# Tuning a minibinder for an HTH LytTR-type domain

The target is an HTH LytTR-type domain-containing protein from Lactobacillaceae.

Target sequence: MKVDFKQDSQLDDDEINVLVSAKELTPEVIELLSMLQNVSIQNDNYIPINTNNRVQIISVDDIVGIEIFENELNIYTTSEHFVTTGTLKEMYEKLKKHHFVQISKSAIINIDHLNYMETAFSGNMTLFLSNDIKLHASRKYLPGLKKSLRM

Starting binder: SVEYFLQLSDEELREKTSEPEEFLLRELRYVLQNGEPIDDVIDEAEMMADEDPEILEVLEEIKEMQ

Folding the sequences together gives this model.
Amino acid sequence: MKVDFKQDSQLDDDEINVLVSAKELTPEVIELLSMLQNVSIQNDNYIPINTNNRVQIISVDDIVGIEIFENELNIYTTSEHFVTTGTLKEMYEKLKKHHFVQISKSAIINIDHLNYMETAFSGNMTLFLSNDIKLHASRKYLPGLKKSLRM
Amino acid sequence: SVEYFLQLSDEELREKTSEPEEFLLRELRYVLQNGEPIDDVIDEAEMMADEDPEILEVLEEIKEMQ
């Protein structure tokens, strides 16, 4: 099997075209096309997270919230808590196609996991999220959060 | 002092400050570590001080860092 790269400036920045050429449509070709479709789906809904000694593959739908604590990214999910290095800005860029909203300088949440909010200190809000996770939304970021919730 | 608090771990900061102070100081640390302008933190602290006057001392110290 030959694999080549062709640069095509007419494609969008994130767009990849794959052309599989064969003499006929065999079971091997069908399996290859299925594998290529699965790669595209996984890239849209999964992110790899580097932890000390392994790469953890996390479903974006399972991510509840992310905050910087002890100068590390803390990723809270519906089941587990992961810690990795990196910036909140880079993580938010990976997640911006999904329903993530910034709630403070150092935290973002998945609004699909927001259950309710209560008043907290200084005009801030406590956000009650899935898996008993609680994060504080800054008063400054509340207008953006409320807009995303259509409040 | 703010300079002292900025040298603490986030866990130590949580233990040694009130909730409003911890929240503000963690955002200040984040902004400083990422080279972002502290004006945003000052604006936020001024909004917080309306309801929690304990923030006023921290706010004045942050202003002196400019």
């Amino acid at each position: 099997m030959k694999v080549d790269f062709k640069q095509d400036s007419q494609l969008d920045d994130d767009e990849i075209n794959v052309l599989v050429s064969a003499k006929e449509l065999t079971p091997e070709v069908i399996e290859l096309l299925s594998m290529l479709q699965n790669v595209s789906i996984q890239n849209d809904n999964y992110i790899p997270i580097n932890t000390n000694n392994r790469v953890q593959i996390i479903s974006v739908d399972d991510i509840v919230g992310i905050e910087i604590f002890e100068n590390e990214l803390n990723i809270y999910t519906t089941s587990e808590h992961f810690v990795t290095t990196g910036t909140l800005k880079e993580m938010y860029e990976k997640l911006k196609k999904h329903h993530f909203v910034q709630i403070s300088k150092s935290a973002i949440i998945n609004i699909d996991h927001l259950n309710y909010m209560e008043t907290a200190f200084s005009g801030n809000m406590t956000l009650f999220l899935s898996n008993d996770i609680k994060l504080h939304a800054s008063r400054k970021y509340l207008p953006g959060l409320k807009k995303s919730l259509r409040m | 002092s703010v300079e002292y608090f900025l040298q603490l771990s986030d866990e130590e900061l949580r233990e040694k400050t009130s909730e409003p102070e911890e929240f503000l100081l963690r955002e200040l640390r984040y902004v400083l570590q990422n080279g972002e302008p502290i004006d945003d933190v000052i604006d936020e602290a001024e909004m917080m001080a309306d309801e929690d006057p304990e923030i006023l001392e921290v706010l004045e110290e942050i202003k002196e860092m400019q």

Nothing here is measured in the laboratory: all structures and effects on binding are a model's predictions.

## Around the target's F69 and F121

The first mutant makes the binder substitutions D10E, P20Q and M48I. D10 in helix 2 lies against target F69 and hydrogen-bonds with target E70, while P20 in helix 3 and M48 in helix 4 touch target F121. How does binding respond?

Prediction: It comes out far behind the starting design, and the model cannot place it reliably. Reshaping the contacts at both aromatic residues may spoil the fit, but no single substitution can be blamed.

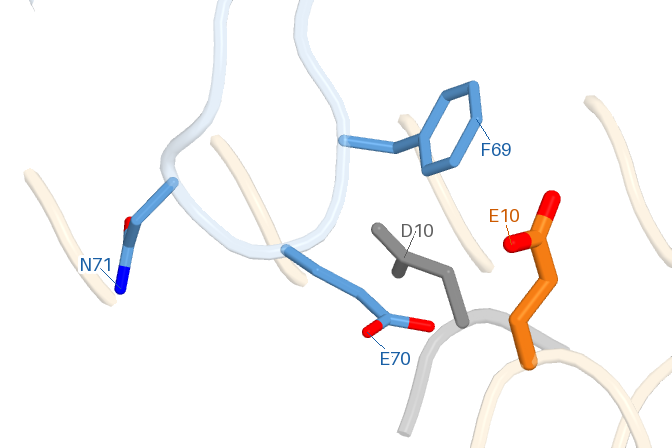
D10E beside target F69, E70 and N71, with the old side chain gray, the new one orange and target residues blue. Only one of the repeated predictions is pictured each time, with dashes for its possible hydrogen bonds; the text counts only contacts that most of the models share.

What follows from T17V with E44V? T17 sits in a loop without lasting target contact, and E44 in helix 4 hydrogen-bonds to target S138.

Prediction: Binding is about unchanged, so the starting design stays. V17 still lacks a steady partner, V44 rests against target K140, and binder E27 gains hydrogen bonds to target S106. Gains and losses may roughly cancel.

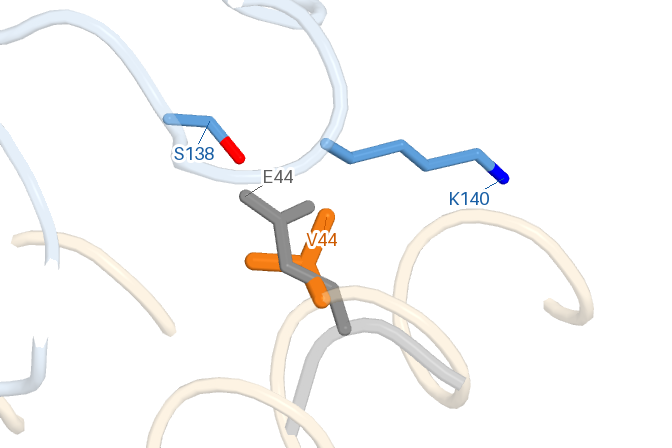
E44V with target S138 and K140.

Loop residue S9 only grazes target E70, whereas F23 in helix 3 nestles among target S104, F121, H136 and S138. What do S9D and F23A do together?

Prediction: The pair is predicted to weaken binding greatly, leaving no dependable bound structure. Removing the ring probably leaves a gap, though repulsion between the new aspartate and target E70 could contribute.

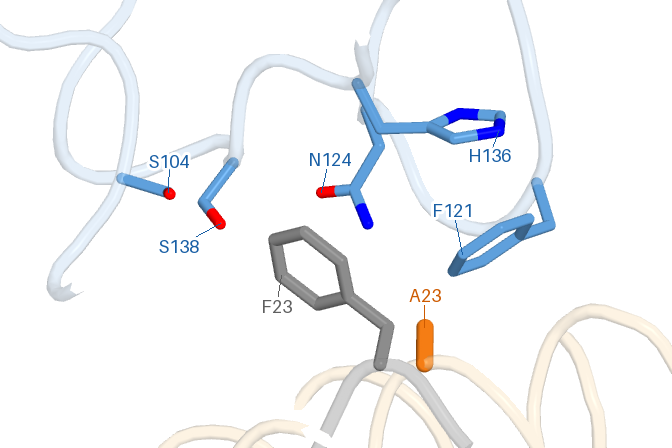
F23A amid target S104, F121, H136 and S138.

T17V returns, now paired with P20G in helix 3. The threonine has no stable partner on the target, and the proline leans on target F121. Where does this mutant land?

Prediction: It comes out ahead and becomes the best design so far. G20 only brushes target F121 and S122, V17 remains unengaged, and binder E27 gains hydrogen bonds to target S106. Glycine may let helix 3 settle differently, but those bonds also appeared with T17V and E44V, so they cannot by themselves explain the gain.

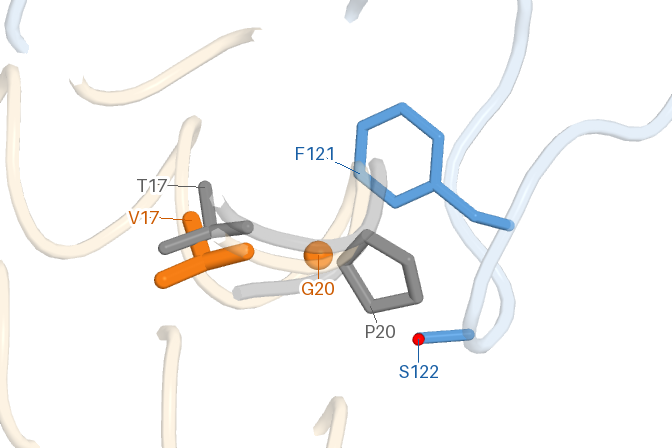
P20G and T17V, shown with target F121 and S122.

## Along the target's E67 to N71 stretch

R29 in helix 3 makes no sustained contact with the target. Does R29K alone matter?

Prediction: It is predicted to strengthen binding and is carried forward with T17V and P20G. Lysine keeps the positive charge and just reaches target E70. A loose electrostatic attraction is plausible, although such a faint contact explains little.

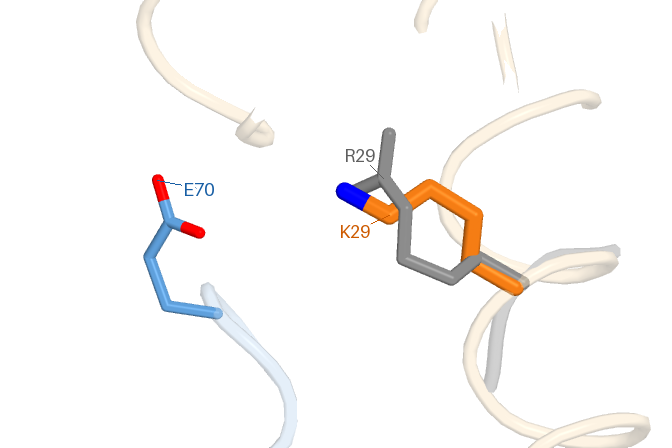
R29K near target E70.

Y30 in helix 3 lies on target I68 and hydrogen-bonds to the backbone of target L88. Loop residue E36 forms a salt bridge with target K105, and D50 in helix 4 skims target R139. What is expected of Y30H, E36K and D50W?

Prediction: This mutant falls far behind the best design so far, with no trustworthy placement. Histidine lacks tyrosine's reach, lysine sets like charges together, and tryptophan adds bulk near the target's arginine. Any of these could be responsible.

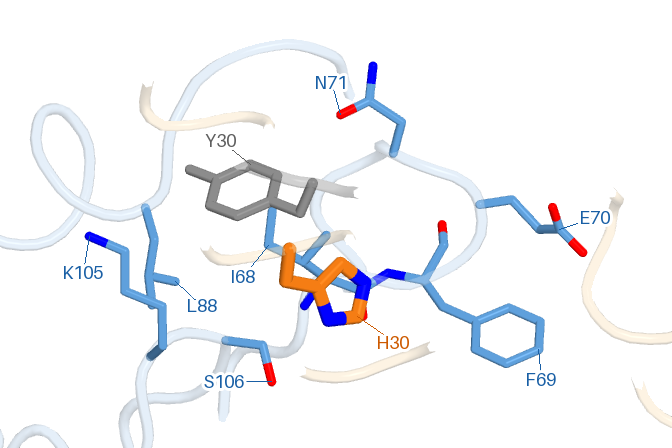
Y30H laid onto the earlier design's pose, with target residues including I68, L88 and K105.

How about D10S, E19A and M48Q? D10 meets target F69 and E70, E19 in helix 3 touches target F121, and M48 lies across target F121 and S122.

Prediction: Much weaker binding is expected, and the model finds no convincing complex. Serine removes a negative charge close to target E70, which might seem helpful. Any such relief is apparently outweighed, perhaps by poorer packing around target F121.

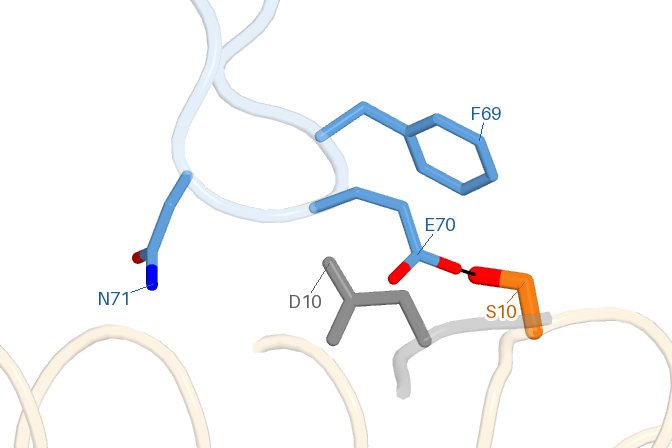
D10S next to target F69, E70 and N71.

Consider D10N, R26E and E51P. D10 adjoins target E70. R26 in helix 3 forms a salt bridge with target E67, rests on target F69, and hydrogen-bonds to the target's S106 and I68 backbone. E51 in helix 4 pairs with target R139 and touches target S122 and G123. What happens?

Prediction: The mutant comes out far behind, and its position on the target is uncertain. Glutamate at 26 would likely repel target E67, while proline could distort helix 4. The effect of D10N cannot be separated from these.

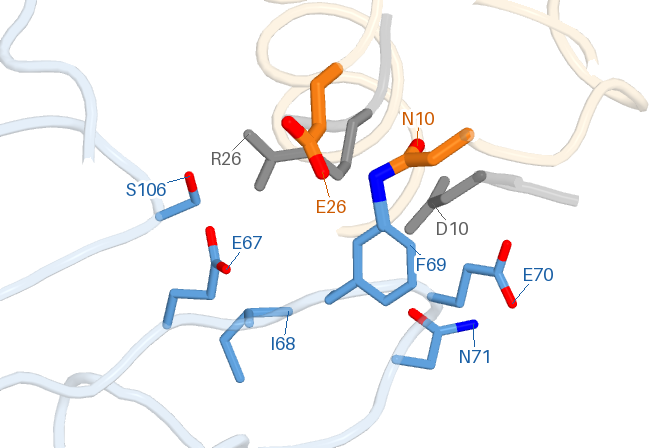
D10N and R26E with target E67 through N71 and S106.

## Helices 3 and 4 and the interface edges

E46 in helix 4 has no regular target contact, while E51 has its salt bridge to target R139. How does a mutant with E46Q and E51F fare?

Prediction: It is predicted to weaken binding. F51 fits against target S122, G123 and R139 but cannot pair charges, and binder D43 and E44 lose their packing against target K140. Removing acidic side chains from the helix facing this basic patch probably costs attraction.

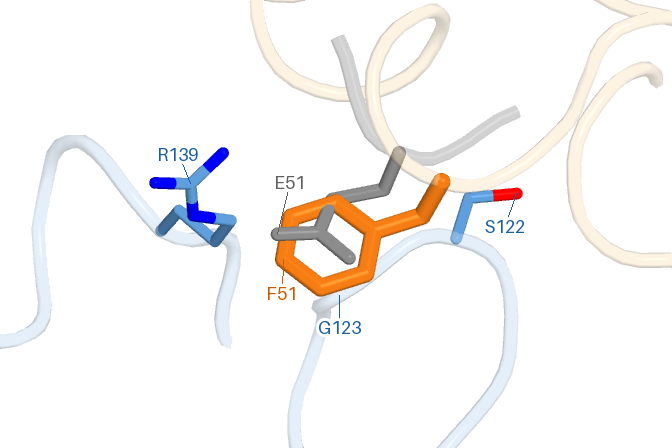
E51F with target S122, G123 and R139.

E11 in helix 2 hydrogen-bonds through its backbone to target E70. Q33 in helix 3 touches and hydrogen-bonds to target N71. What if both turn hydrophobic, as E11V and Q33I?

Prediction: The pair lands far behind. V11 keeps the backbone bond and adds packing on target F69 and E70, but I33 scarcely reaches target N71. Binder Y30 loses its bond to target L88, and binder D40 its salt bridge to target K105. The added packing seems a poor exchange for these polar contacts.

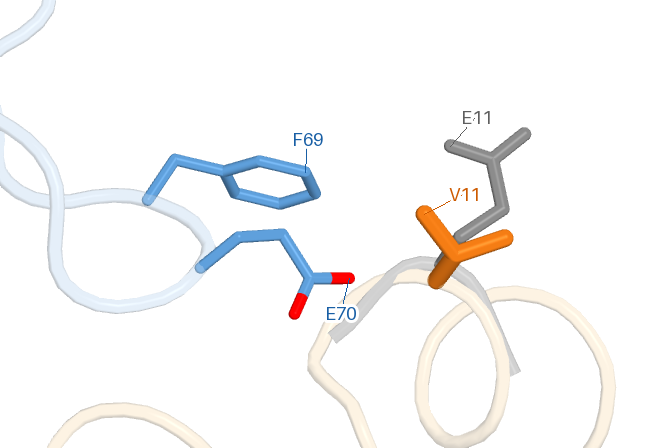
E11V beside target F69 and E70.

E19K, R26N and V31Q all fall in helix 3. E19 touches target F121, R26 reaches target E67, I68, F69 and S106, and V31 lies against target K105. Which way does binding move?

Prediction: It is predicted to weaken sharply, and no clear docking emerges. Asparagine is short and uncharged, so it probably cannot stand in for arginine. Both mutants that replace R26 do badly, though each carries other substitutions.

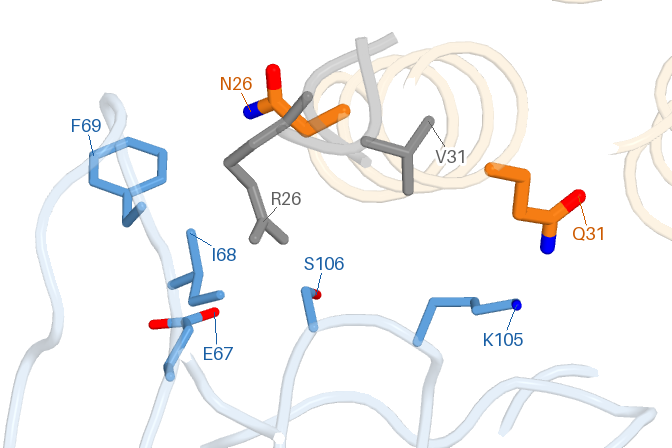
R26N and V31Q with target E67, I68, F69, K105 and S106.

In helix 4, M48 covers target F121 and S122, and E51 meets target S122, G123 and R139. What comes of M48L with E51K?

Prediction: This mutant finishes far behind. Both new side chains rest on target F121 alone, while binder E19 and F23 lose contact with that ring. The salt bridge to target R139 is gone too. Charge reversal, the branched leucine or both may shift how the binder sits.

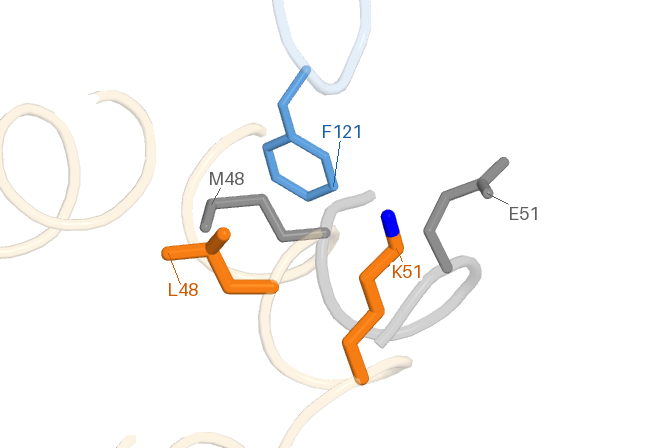
E51K and M48L at target F121, with the old binder laid onto the new pose.

## Around the target's N71, K105 and S122 loops

Loop residue L8 has no persistent target contact, N34 in helix 3 hydrogen-bonds to target N71, and I55 in helix 5 grazes target S122. What is the effect of L8F, N34S and I55V?

Prediction: The mutant comes out ahead, and all three substitutions join the best design so far. F8 still has no steady contact, S34 lightly touches target T87, and V55 grazes target S122. Target N71 now bonds to the backbone of binder Y30, while binder F23 loses contact with target H136. The smaller serine may allow helix 3 to sit closer, but its contribution is not isolated.

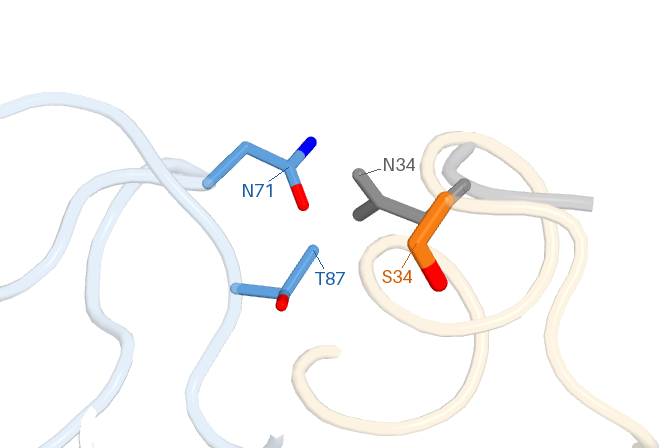
N34S with target N71 and T87.

E36, in the loop after helix 3, lies along target K105 and forms a salt bridge with it. What does E36Y do?

Prediction: This single substitution is predicted to weaken binding greatly. Tyrosine still contacts target K105, but the salt bridge disappears, as does the one between binder D40 and target K140. Negative charge appears to matter here, which also fits the earlier mutant containing E36K.

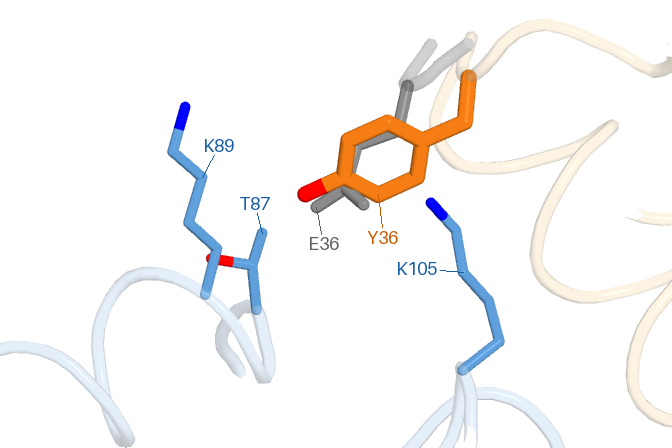
E36Y with target T87, K89 and K105.

D52, in the loop after helix 4, sits against target S122 and hydrogen-bonds to it. What changes when D52E adds one methylene group?

Prediction: The mutant drops far behind. E52 keeps the hydrogen bond but loses the close packing. Binder E44 and M48 also part from target Y141 and N124, respectively, although binder R26 and E51 gain polar contacts. The longer side chain may displace helix 4, but these mixed changes do not fully explain so large a loss.

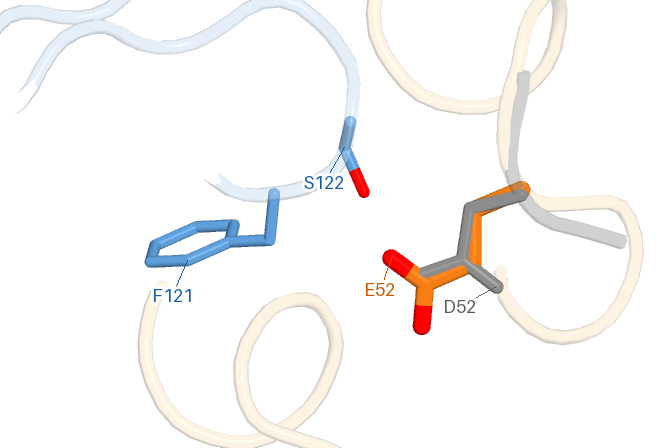
D52E near target F121 and S122.

R14 in helix 2 leans on target F69. E27 in helix 3 hydrogen-bonds to target S104 and S106 and to the backbone of target K105 and S106. How do R14Y and E27Y fare together?

Prediction: They are predicted to weaken binding severely, with no well-defined complex. A bulky tyrosine is unlikely to reproduce the carboxylate's network at position 27, though R14Y may share the blame.

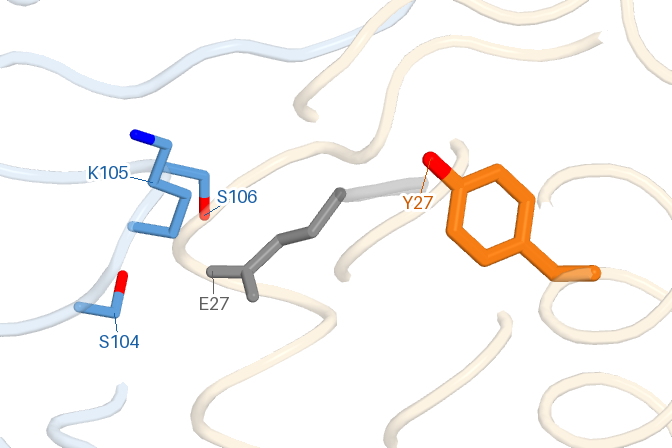
E27Y laid onto the earlier design's pose, with target S104, K105 and S106.

## The interface as a whole

The best design overall carries L8F, T17V, P20G, R29K, N34S and I55V. It comes out far ahead of the start in the prediction, with a confidently modelled interface.

Final binder: SVEYFLQFSDEELREKVSEGEEFLLRELKYVLQSGEPIDDVIDEAEMMADEDPEVLEVLEEIKEMQ

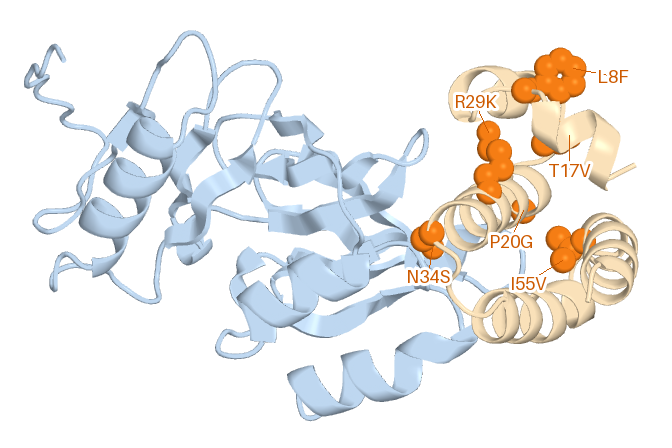
The final complex, with the target pale blue, the binder pale orange and side chains that differ from the start as orange spheres.

The predictions favor a binder whose helix 3 combines aromatic packing with well-placed polar groups: F23 against target F121, R26 at target I68 and F69, E27 bonded to target S104 through S106, Y30 reaching target L88, and Q33 at target N71. From helix 2, D10, E11 and R14 hold target F69 and E70. Support for these choices comes from modelled contacts and mutants with several substitutions.

They also favor acidic side chains at binder positions 36, 40, 43 and 50, facing target K105, K140 and R139, with M48, E51 and a short aspartate at 52 around target S122. Single substitutions make the case clearest for E36 and D52.

The predicted gains come from mutants altering mostly peripheral positions, with lysine at 29 the only substitution shown to help alone. The predictions argue against reversing interface charges, trading polar contacts for hydrophobic bulk, stripping away packing around target F121, or lengthening binder D52.